Substitutions in a minibinder against a Gallaecimonas GntR family regulator

The target is a GntR family transcriptional regulator from Gallaecimonas, or possibly one domain of it.

Target sequence: MSQAPSIPLYEQLASELVDAVLDGRLEEGSAIPSVRQLAAQQQINPLTVQRALALLADRGIIERRRGQGSTVAQGARQKLLIEQRQQFLEHDWPRIRAQIKRLGLDLHALSSEANGEVDGNTD

Starting design, a 70-residue minibinder: SKRSLEEIAESIMKALIKASPDAEEAFRLGHSFLKLFYRYGGLDREEFRRYYRRMLRIIARVEAERKRRR

Computed backbone of the complex, before any changes:
Amino acid sequence: MSQAPSIPLYEQLASELVDAVLDGRLEEGSAIPSVRQLAAQQQINPLTVQRALALLADRGIIERRRGQGSTVAQGARQKLLIEQRQQFLEHDWPRIRAQIKRLGLDLHALSSEANGEVDGNTD
Amino acid sequence: SKRSLEEIAESIMKALIKASPDAEEAFRLGHSFLKLFYRYGGLDREEFRRYYRRMLRIIARVEAERKRRR
Repeated sequence: MSQAPSIPLYEQLASELVDAVLDGRLEEGSAIPSVRQLAAQQQINPLTVQRALALLADRGIIERRRGQGSTVAQGARQKLLIEQRQQFLEHDWPRIRAQIKRLGLDLHALSSEANGEVDGNTD
Repeated sequence: SKRSLEEIAESIMKALIKASPDAEEAFRLGHSFLKLFYRYGGLDREEFRRYYRRMLRIIARVEAERKRRR
């Protein structure tokens, strides 16, 4: 029975783990907290955690070993960077740029915030 | 200034969520934008978590409004 269209918890958890790998908080070869630990920490159903981990394993981001927990796969960070760059360039950036344009914002003005010249010469 | 940048970022995030066809795409796109803002906007972890939770609330609100027709 489907519920209201909330963001599935397994997607949220998978995204958090991907971020941790990209940010270097989970290093390649390191152990990922167990299903029970993640379920307790996030206060979610262990089956939801298992689904999130299965998604990451299918993508080659983590490796499961018999009799042991999961670890971050070797090469996972670089693989994630390549995948996220492609996703960003092909799908995310065009949509972000469209909203920037629609809101009347100027990318030059946003960039000049970092340069200290603040004055994007917009009026 | 940081306040102006934060206001702009929130406006973009709301617009992305409202333009998305469903909650899953709104989440994917909003999360992608929020990570961009985090890296270039000077957010710390606590600020990122706050915006992340705000994003989820906005998505839920937009979905509820769609069911209500306006």

All structures and binding changes described here are computed predictions, not measurements.

Trial 1 makes I12→W + R39→K in the starting design. On this prediction, the pair would make binding far weaker. Binder I12, on helix 1, rests against target I100 and L105, while R39, on helix 2, only grazes target D23. The variant has no reliable bound position. A bulky tryptophan may not fit where isoleucine does, but the effects of the two substitutions cannot be separated.

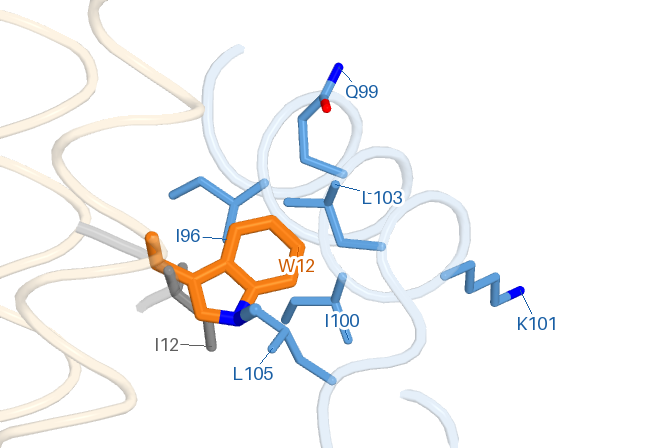
Binder I12→W among target I96, Q99, I100, L103 and L105, with the old side chain gray, the new one orange and the target's residues blue. Here and below, any dashes link polar atoms that lie close in one sampled model; some don't hold up in repeat predictions, and the text doesn't count them.

If F33→A is engineered into the binder, as in trial 2, the target is expected to find it a far looser partner. Binder F33, on helix 2, lies against I96 on a target helix, and with alanine there the complex cannot be modelled with confidence. Removing the ring probably leaves a hydrophobic gap that a methyl group cannot fill.

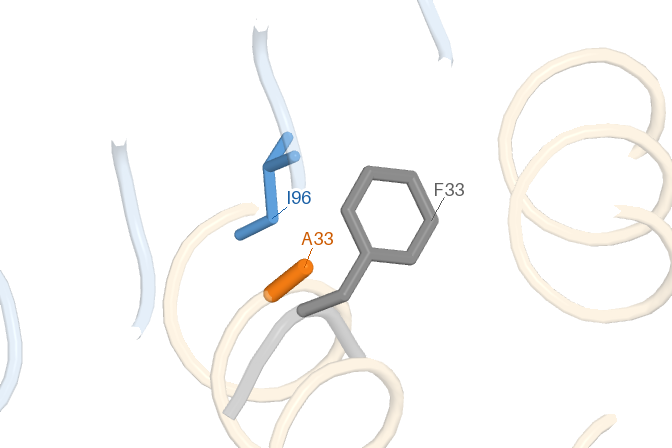
Binder F33→A beside target I96, with the variant laid onto the earlier design's pose.

In trial 3, L5→D + I59→L is likely to be very detrimental to binding relative to the running best, which is still the starting design. Binder L5, on helix 1, lightly brushes target L110, and I59, on helix 3, has no consistent target contact. The variant's placement is uncertain. Aspartate may sit poorly near target L110 and the acidic E113, or the change at 59 may disturb the binder's own packing.

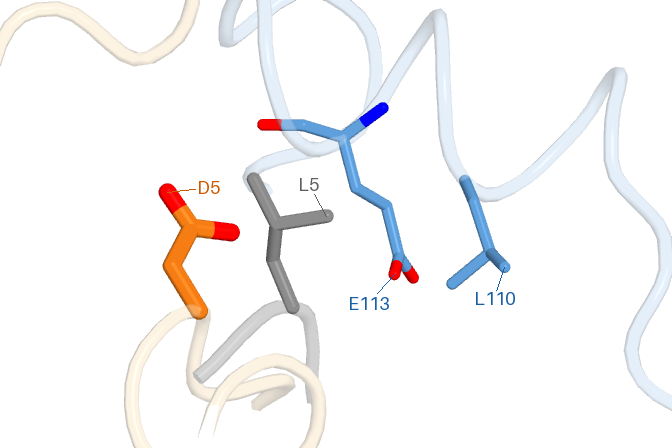
Binder L5→D near target L110 and E113.

Trial 4 flags E24→I as probably binding far more loosely than the running best. Binder E24, on helix 2, sits close to the like-charged target E11, so removing its charge might seem helpful. Yet the isoleucine variant has no dependable binding arrangement. The contacts do not explain this loss.

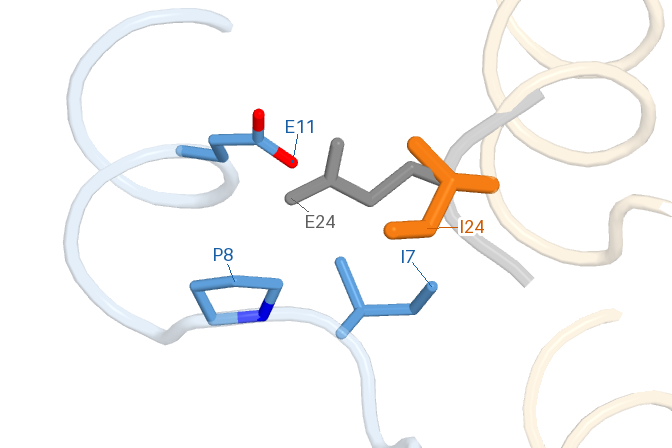
Binder E24→I near target I7, P8 and E11, with the variant laid onto the earlier design's pose.

Trial 5 makes E24→K + E25→R, which on this prediction would weaken binding greatly. Binder E24 lies near target E11, and E25 forms a salt bridge with target R95. No trustworthy complex emerges once both charges are reversed. Lysine could in principle attract E11, whereas arginine would be expected to repel R95. The blame cannot simply go to position 25, however, since replacing E24 alone is also costly.

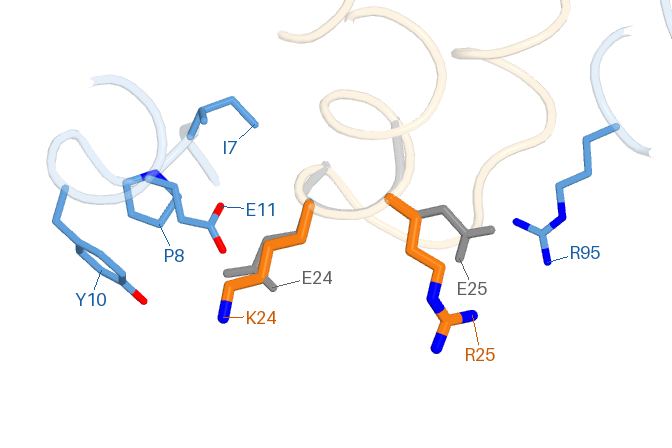
Binder E24→K + E25→R near target I7, P8, Y10, E11 and R95, with the variant laid onto the earlier design's pose.

With F33→Y + K67→I built in for trial 6, the target is predicted to find the binder a much looser partner. Binder Y33 still meets target I96, while position 67, on helix 3, gives up a faint contact with target P5. On helix 1, binder I8 loses target L110 and binder I12 loses target I100. The added hydroxyl may unsettle this hydrophobic region, though K67→I could also contribute.

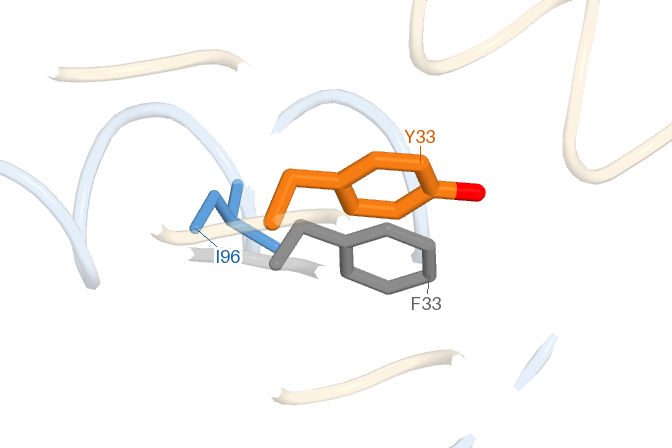
Binder F33→Y beside target I96.

In trial 7, L29→K is expected to harm binding severely relative to the running best. Binder L29, on helix 2, lies against target D92 and R95, and the lysine variant cannot be placed reliably. Although both neighbours are charged, leucine probably uses the carbon portions of their side chains. Lysine would offer a poorer packing surface and bring a positive charge close to R95.

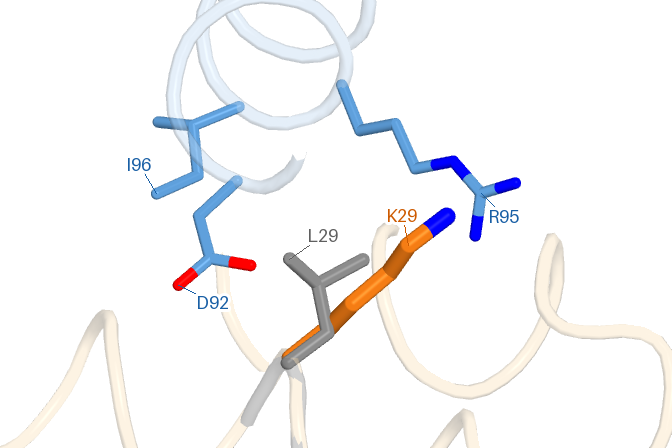
Binder L29→K near target D92, R95 and I96, with the variant laid onto the earlier design's pose.

Trial 8 flags A23→P, with predicted binding far looser than that of the running best. Binder A23, early in helix 2, only skims I7 in the target's N-terminal loop, and the proline variant has no convincing bound position. So light a contact hardly accounts for the loss, which may instead reflect proline's constraint on the binder's backbone.

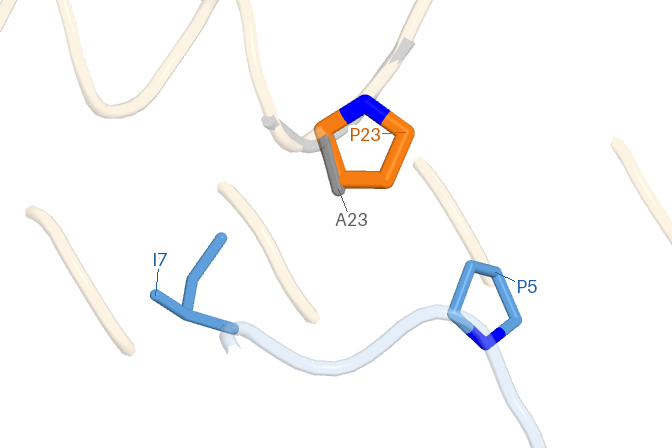
Binder A23→P near target P5 and I7, with the variant laid onto the earlier design's pose.

Trial 9 makes G42→I, and on this prediction binding would be stronger. Binder G42, in the loop between helices 2 and 3, has no lasting target contact, whereas isoleucine reaches target A114. Elsewhere, binder I12 gains target L103 and binder F27 gains target S15, while binder L36 leaves target F88. The likely benefit is a hydrophobic side chain covering surface that glycine cannot reach, perhaps with a small resettling of the interface. G42→I is carried forward in the new running best.

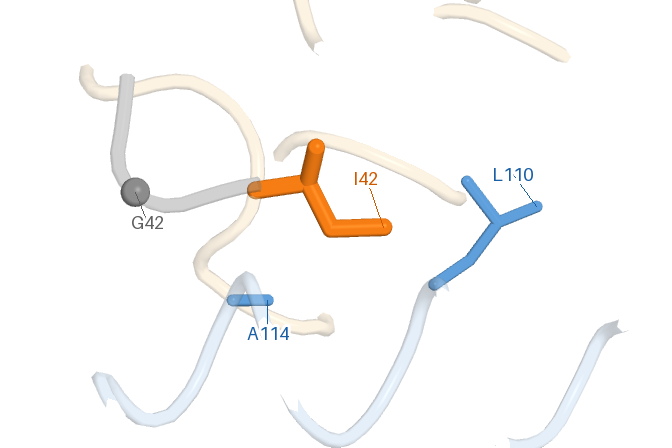
Binder G42→I near target L110 and A114, with the old binder laid onto the new pose.

If Y40→L is added, as in trial 10, the target is expected to find an essentially unchanged partner. Binder Y40, on helix 2, makes only glancing contact with target A114 and N115. Leucine settles against target L107 and makes a backbone hydrogen bond to N115. Binder L5, L29 and L36 gain target A114, I96 and F88 respectively, while L29 loses target H91. These new contacts bring no clear predicted advantage, and Y40 stays.

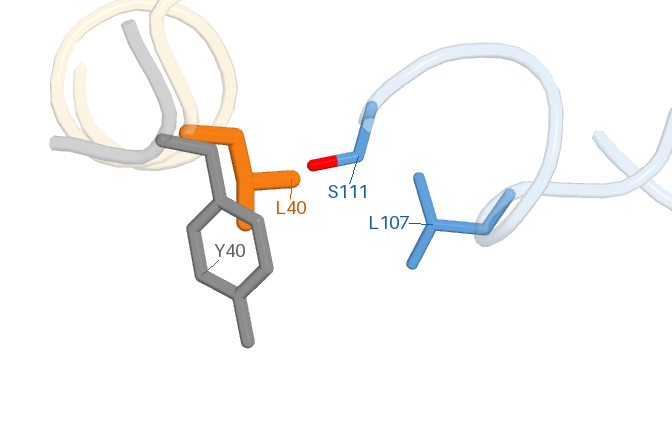
Binder Y40→L near target L107 and S111.

In trial 11, S11→K + H31→K is predicted to benefit binding relative to the running best. On helix 1, binder S11 scarcely reaches target L103, but lysine lies against it, presumably through its long carbon chain. On helix 2, binder H31 hydrogen-bonds to target D19. K31 instead forms salt bridges with target E16 and D19 and hydrogen-bonds to both the side chain and backbone of target S15. A flexible, positively charged residue plausibly suits this acidic helix face better than a mostly neutral histidine.

Binder L5, L16 and F27 also gain target A114, R95 and Q12 respectively. In exchange, binder I12 leaves target L105, binder L29 leaves target H91, and binder E25 loses its salt bridge to target R95. Neither substitution is tested alone, so the credit belongs to the pair, and both join the running best.

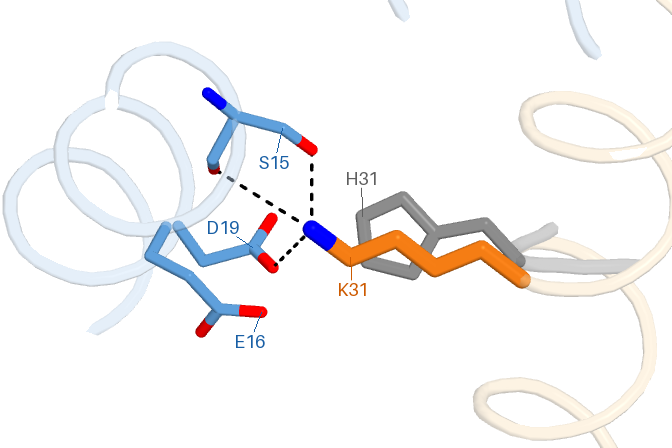
Binder H31→K with target S15, E16 and D19.

Trial 12 flags K67→R as probably indistinguishable from the running best in binding. Neither lysine nor arginine at this position on binder helix 3 keeps a steady hold on the target. Exchanging one positive side chain for another apparently matters little here, and K67 is kept.

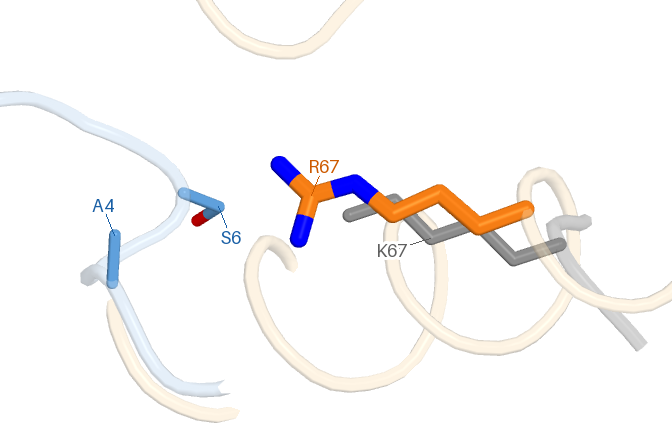
Binder K67→R with target A4 and S6.

Trial 13 makes A60→N, which on this prediction would strengthen binding. Binder A60, on helix 3, only brushes target A4 and S6. Asparagine hydrogen-bonds to both the backbone and side chain of S6, and the salt bridge from binder E25 to target R95 returns. Loops often leave backbone groups free to pair, which may be why a short amide side chain suits this part of the target. A60→N joins the running best.

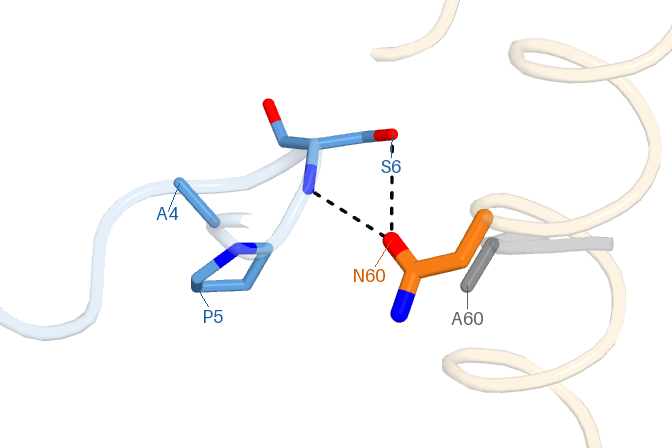
Binder A60→N with target A4, P5 and S6.

With A15→G + A19→S engineered into helix 1 in trial 14, the target is predicted to hold the binder about as tightly as before. Binder A15 rests on target Q99, which glycine hardly reaches. Binder A19 has no regular target partner, but serine hydrogen-bonds to target R95, and binder R28 gains a salt bridge to target D92. The polar gains may offset the lost packing and glycine's tendency to loosen a helix. Neither substitution is kept.

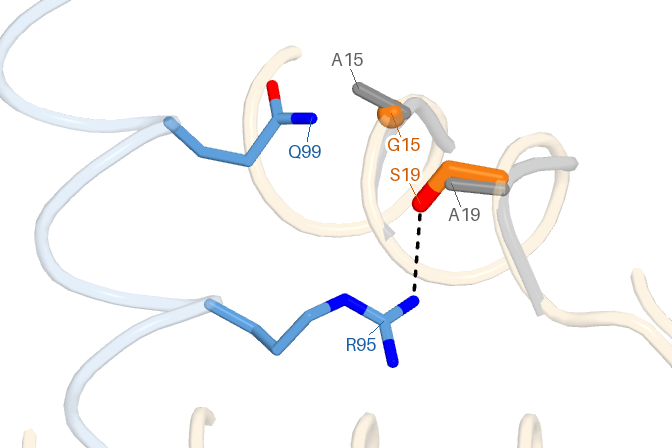
Binder A15→G + A19→S with target R95 and Q99.

In trial 15, F33→M is likely neutral for binding relative to the running best. Methionine covers target I96, as phenylalanine does. Binder I8 gains target L110 and binder R28 pairs with target D92, while binder E25 loses its salt bridge to target R95 and binder Y40 its backbone hydrogen bond to target N115. Read alongside the alanine variant and, more tentatively, the tyrosine variant, this suggests that position 33 needs nonpolar bulk more than an aromatic ring. F33 stays.

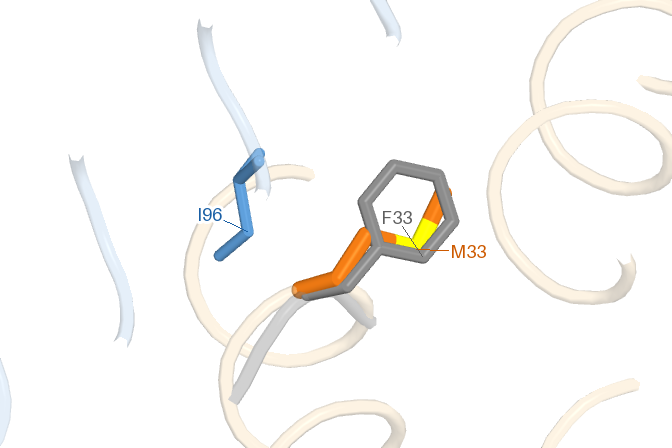
Binder F33→M beside target I96.

Trial 16 flags Y40→L + K67→R, with predicted binding about level with the running best. By now binder Y40 lies against target L107 and S111 and makes backbone hydrogen bonds to target S111 and N115. Leucine keeps all of this except the packing against S111, and position 67 remains unengaged. Binder I12 loses target I100 and L103, and binder L16 loses target R95, at no evident cost. As in trial 10, the tyrosine ring appears dispensable, but the running best is unchanged.

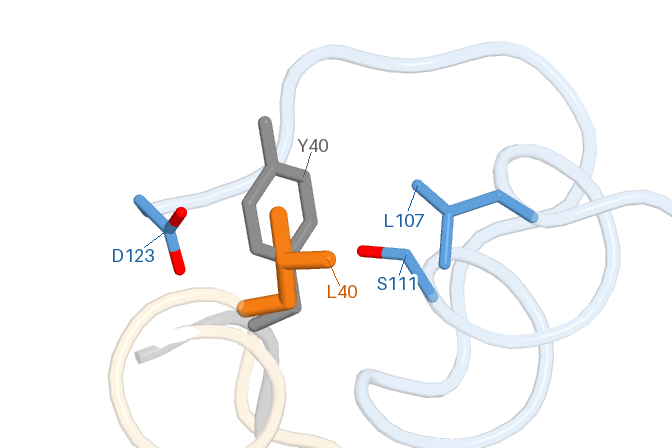
Binder Y40→L with target L107, S111 and D123.

Trial 17 makes A23→M, and on this prediction binding would be weaker. Methionine, like alanine, only grazes target S6 and I7, while binder R28 gains a hydrogen bond to target H91 and a salt bridge to target D92. The contacts do not account for the decline, though there may be little room for a larger residue at this end of helix 2. A23 is retained.

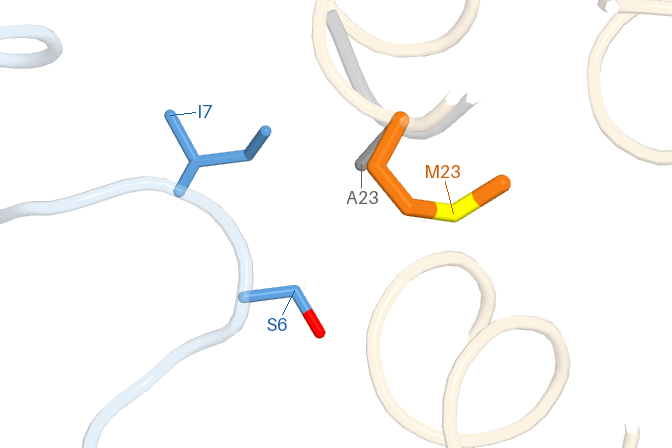
Binder A23→M near target S6 and I7.

If A23→L + L36→M is engineered in, as in trial 18, the target is expected to find a far looser partner. In the running best, binder A23 lightly touches target S6 and I7, and binder L36, further along helix 2, rests against target W93. The variant cannot be positioned with confidence. The proline and methionine results make position 23 a reasonable suspect, but disturbed packing at W93 cannot be excluded. Neither substitution is carried forward.

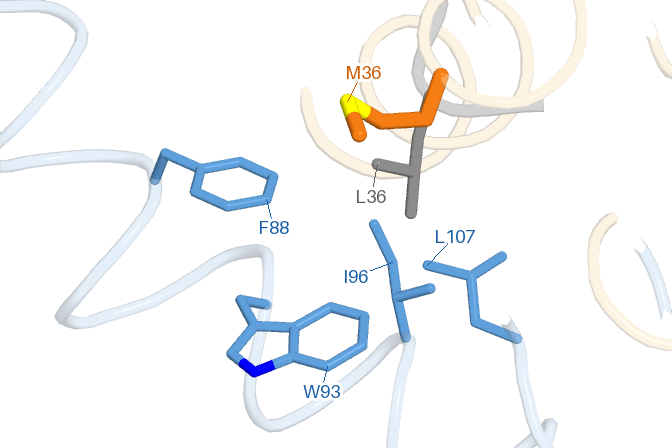
Binder L36→M among target F88, W93, I96 and L107, with the variant laid onto the earlier design's pose.

The best design overall carries S11→K + H31→K + G42→I + A60→N. It is predicted to bind far better than the starting design, and its interface is modelled with confidence.

Final design: SKRSLEEIAEKIMKALIKASPDAEEAFRLGKSFLKLFYRYGILDREEFRRYYRRMLRIINRVEAERKRRR

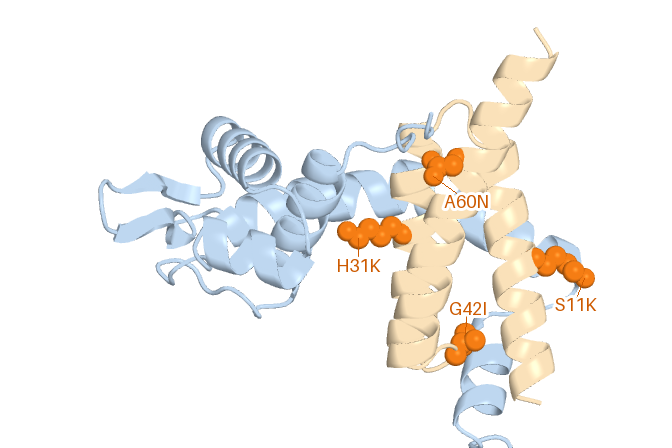
The whole final complex, with the target pale blue, the binder pale orange and the side chains that differ from the start shown as orange spheres.

The predictions favor a binder that lays nonpolar side chains along the target's surface from W93 to A114. Binder I8, I12, A15 and L16 on helix 1 and L29, F33, L36, F37 and Y40 on helix 2 supply most of this cover. Position 33 appears to need a large hydrophobic residue against target I96, with phenylalanine and methionine both serving, and position 40 accepts tyrosine or leucine. Isoleucine at loop position 42 extends the cover to target L110, S111 and A114.

Around that core, the predictions favor matched polar groups. Asparagine at binder position 60 pairs with target S6. Lysines at 31 and 35 face target D19, with K31 also reaching target S15, although its benefit is seen only together with K11, which lies against target L103. Binder E25, S32 and Y52 pair with target R95, D92 and E16 respectively.

The predictions disfavor alanine at binder position 33, lysine at 29 and the larger or more rigid residues tried at 23. They also argue for keeping E24 despite its closeness to target E11. Tryptophan at 12, aspartate at 5, arginine at 25, tyrosine at 33 and methionine at 36 deserve caution, though each appears only alongside another substitution. Added contacts alone do not ensure better predicted binding, and the gains here come in designs that keep the hydrophobic core residues while giving positions around them side chains suited to the nearby target surface.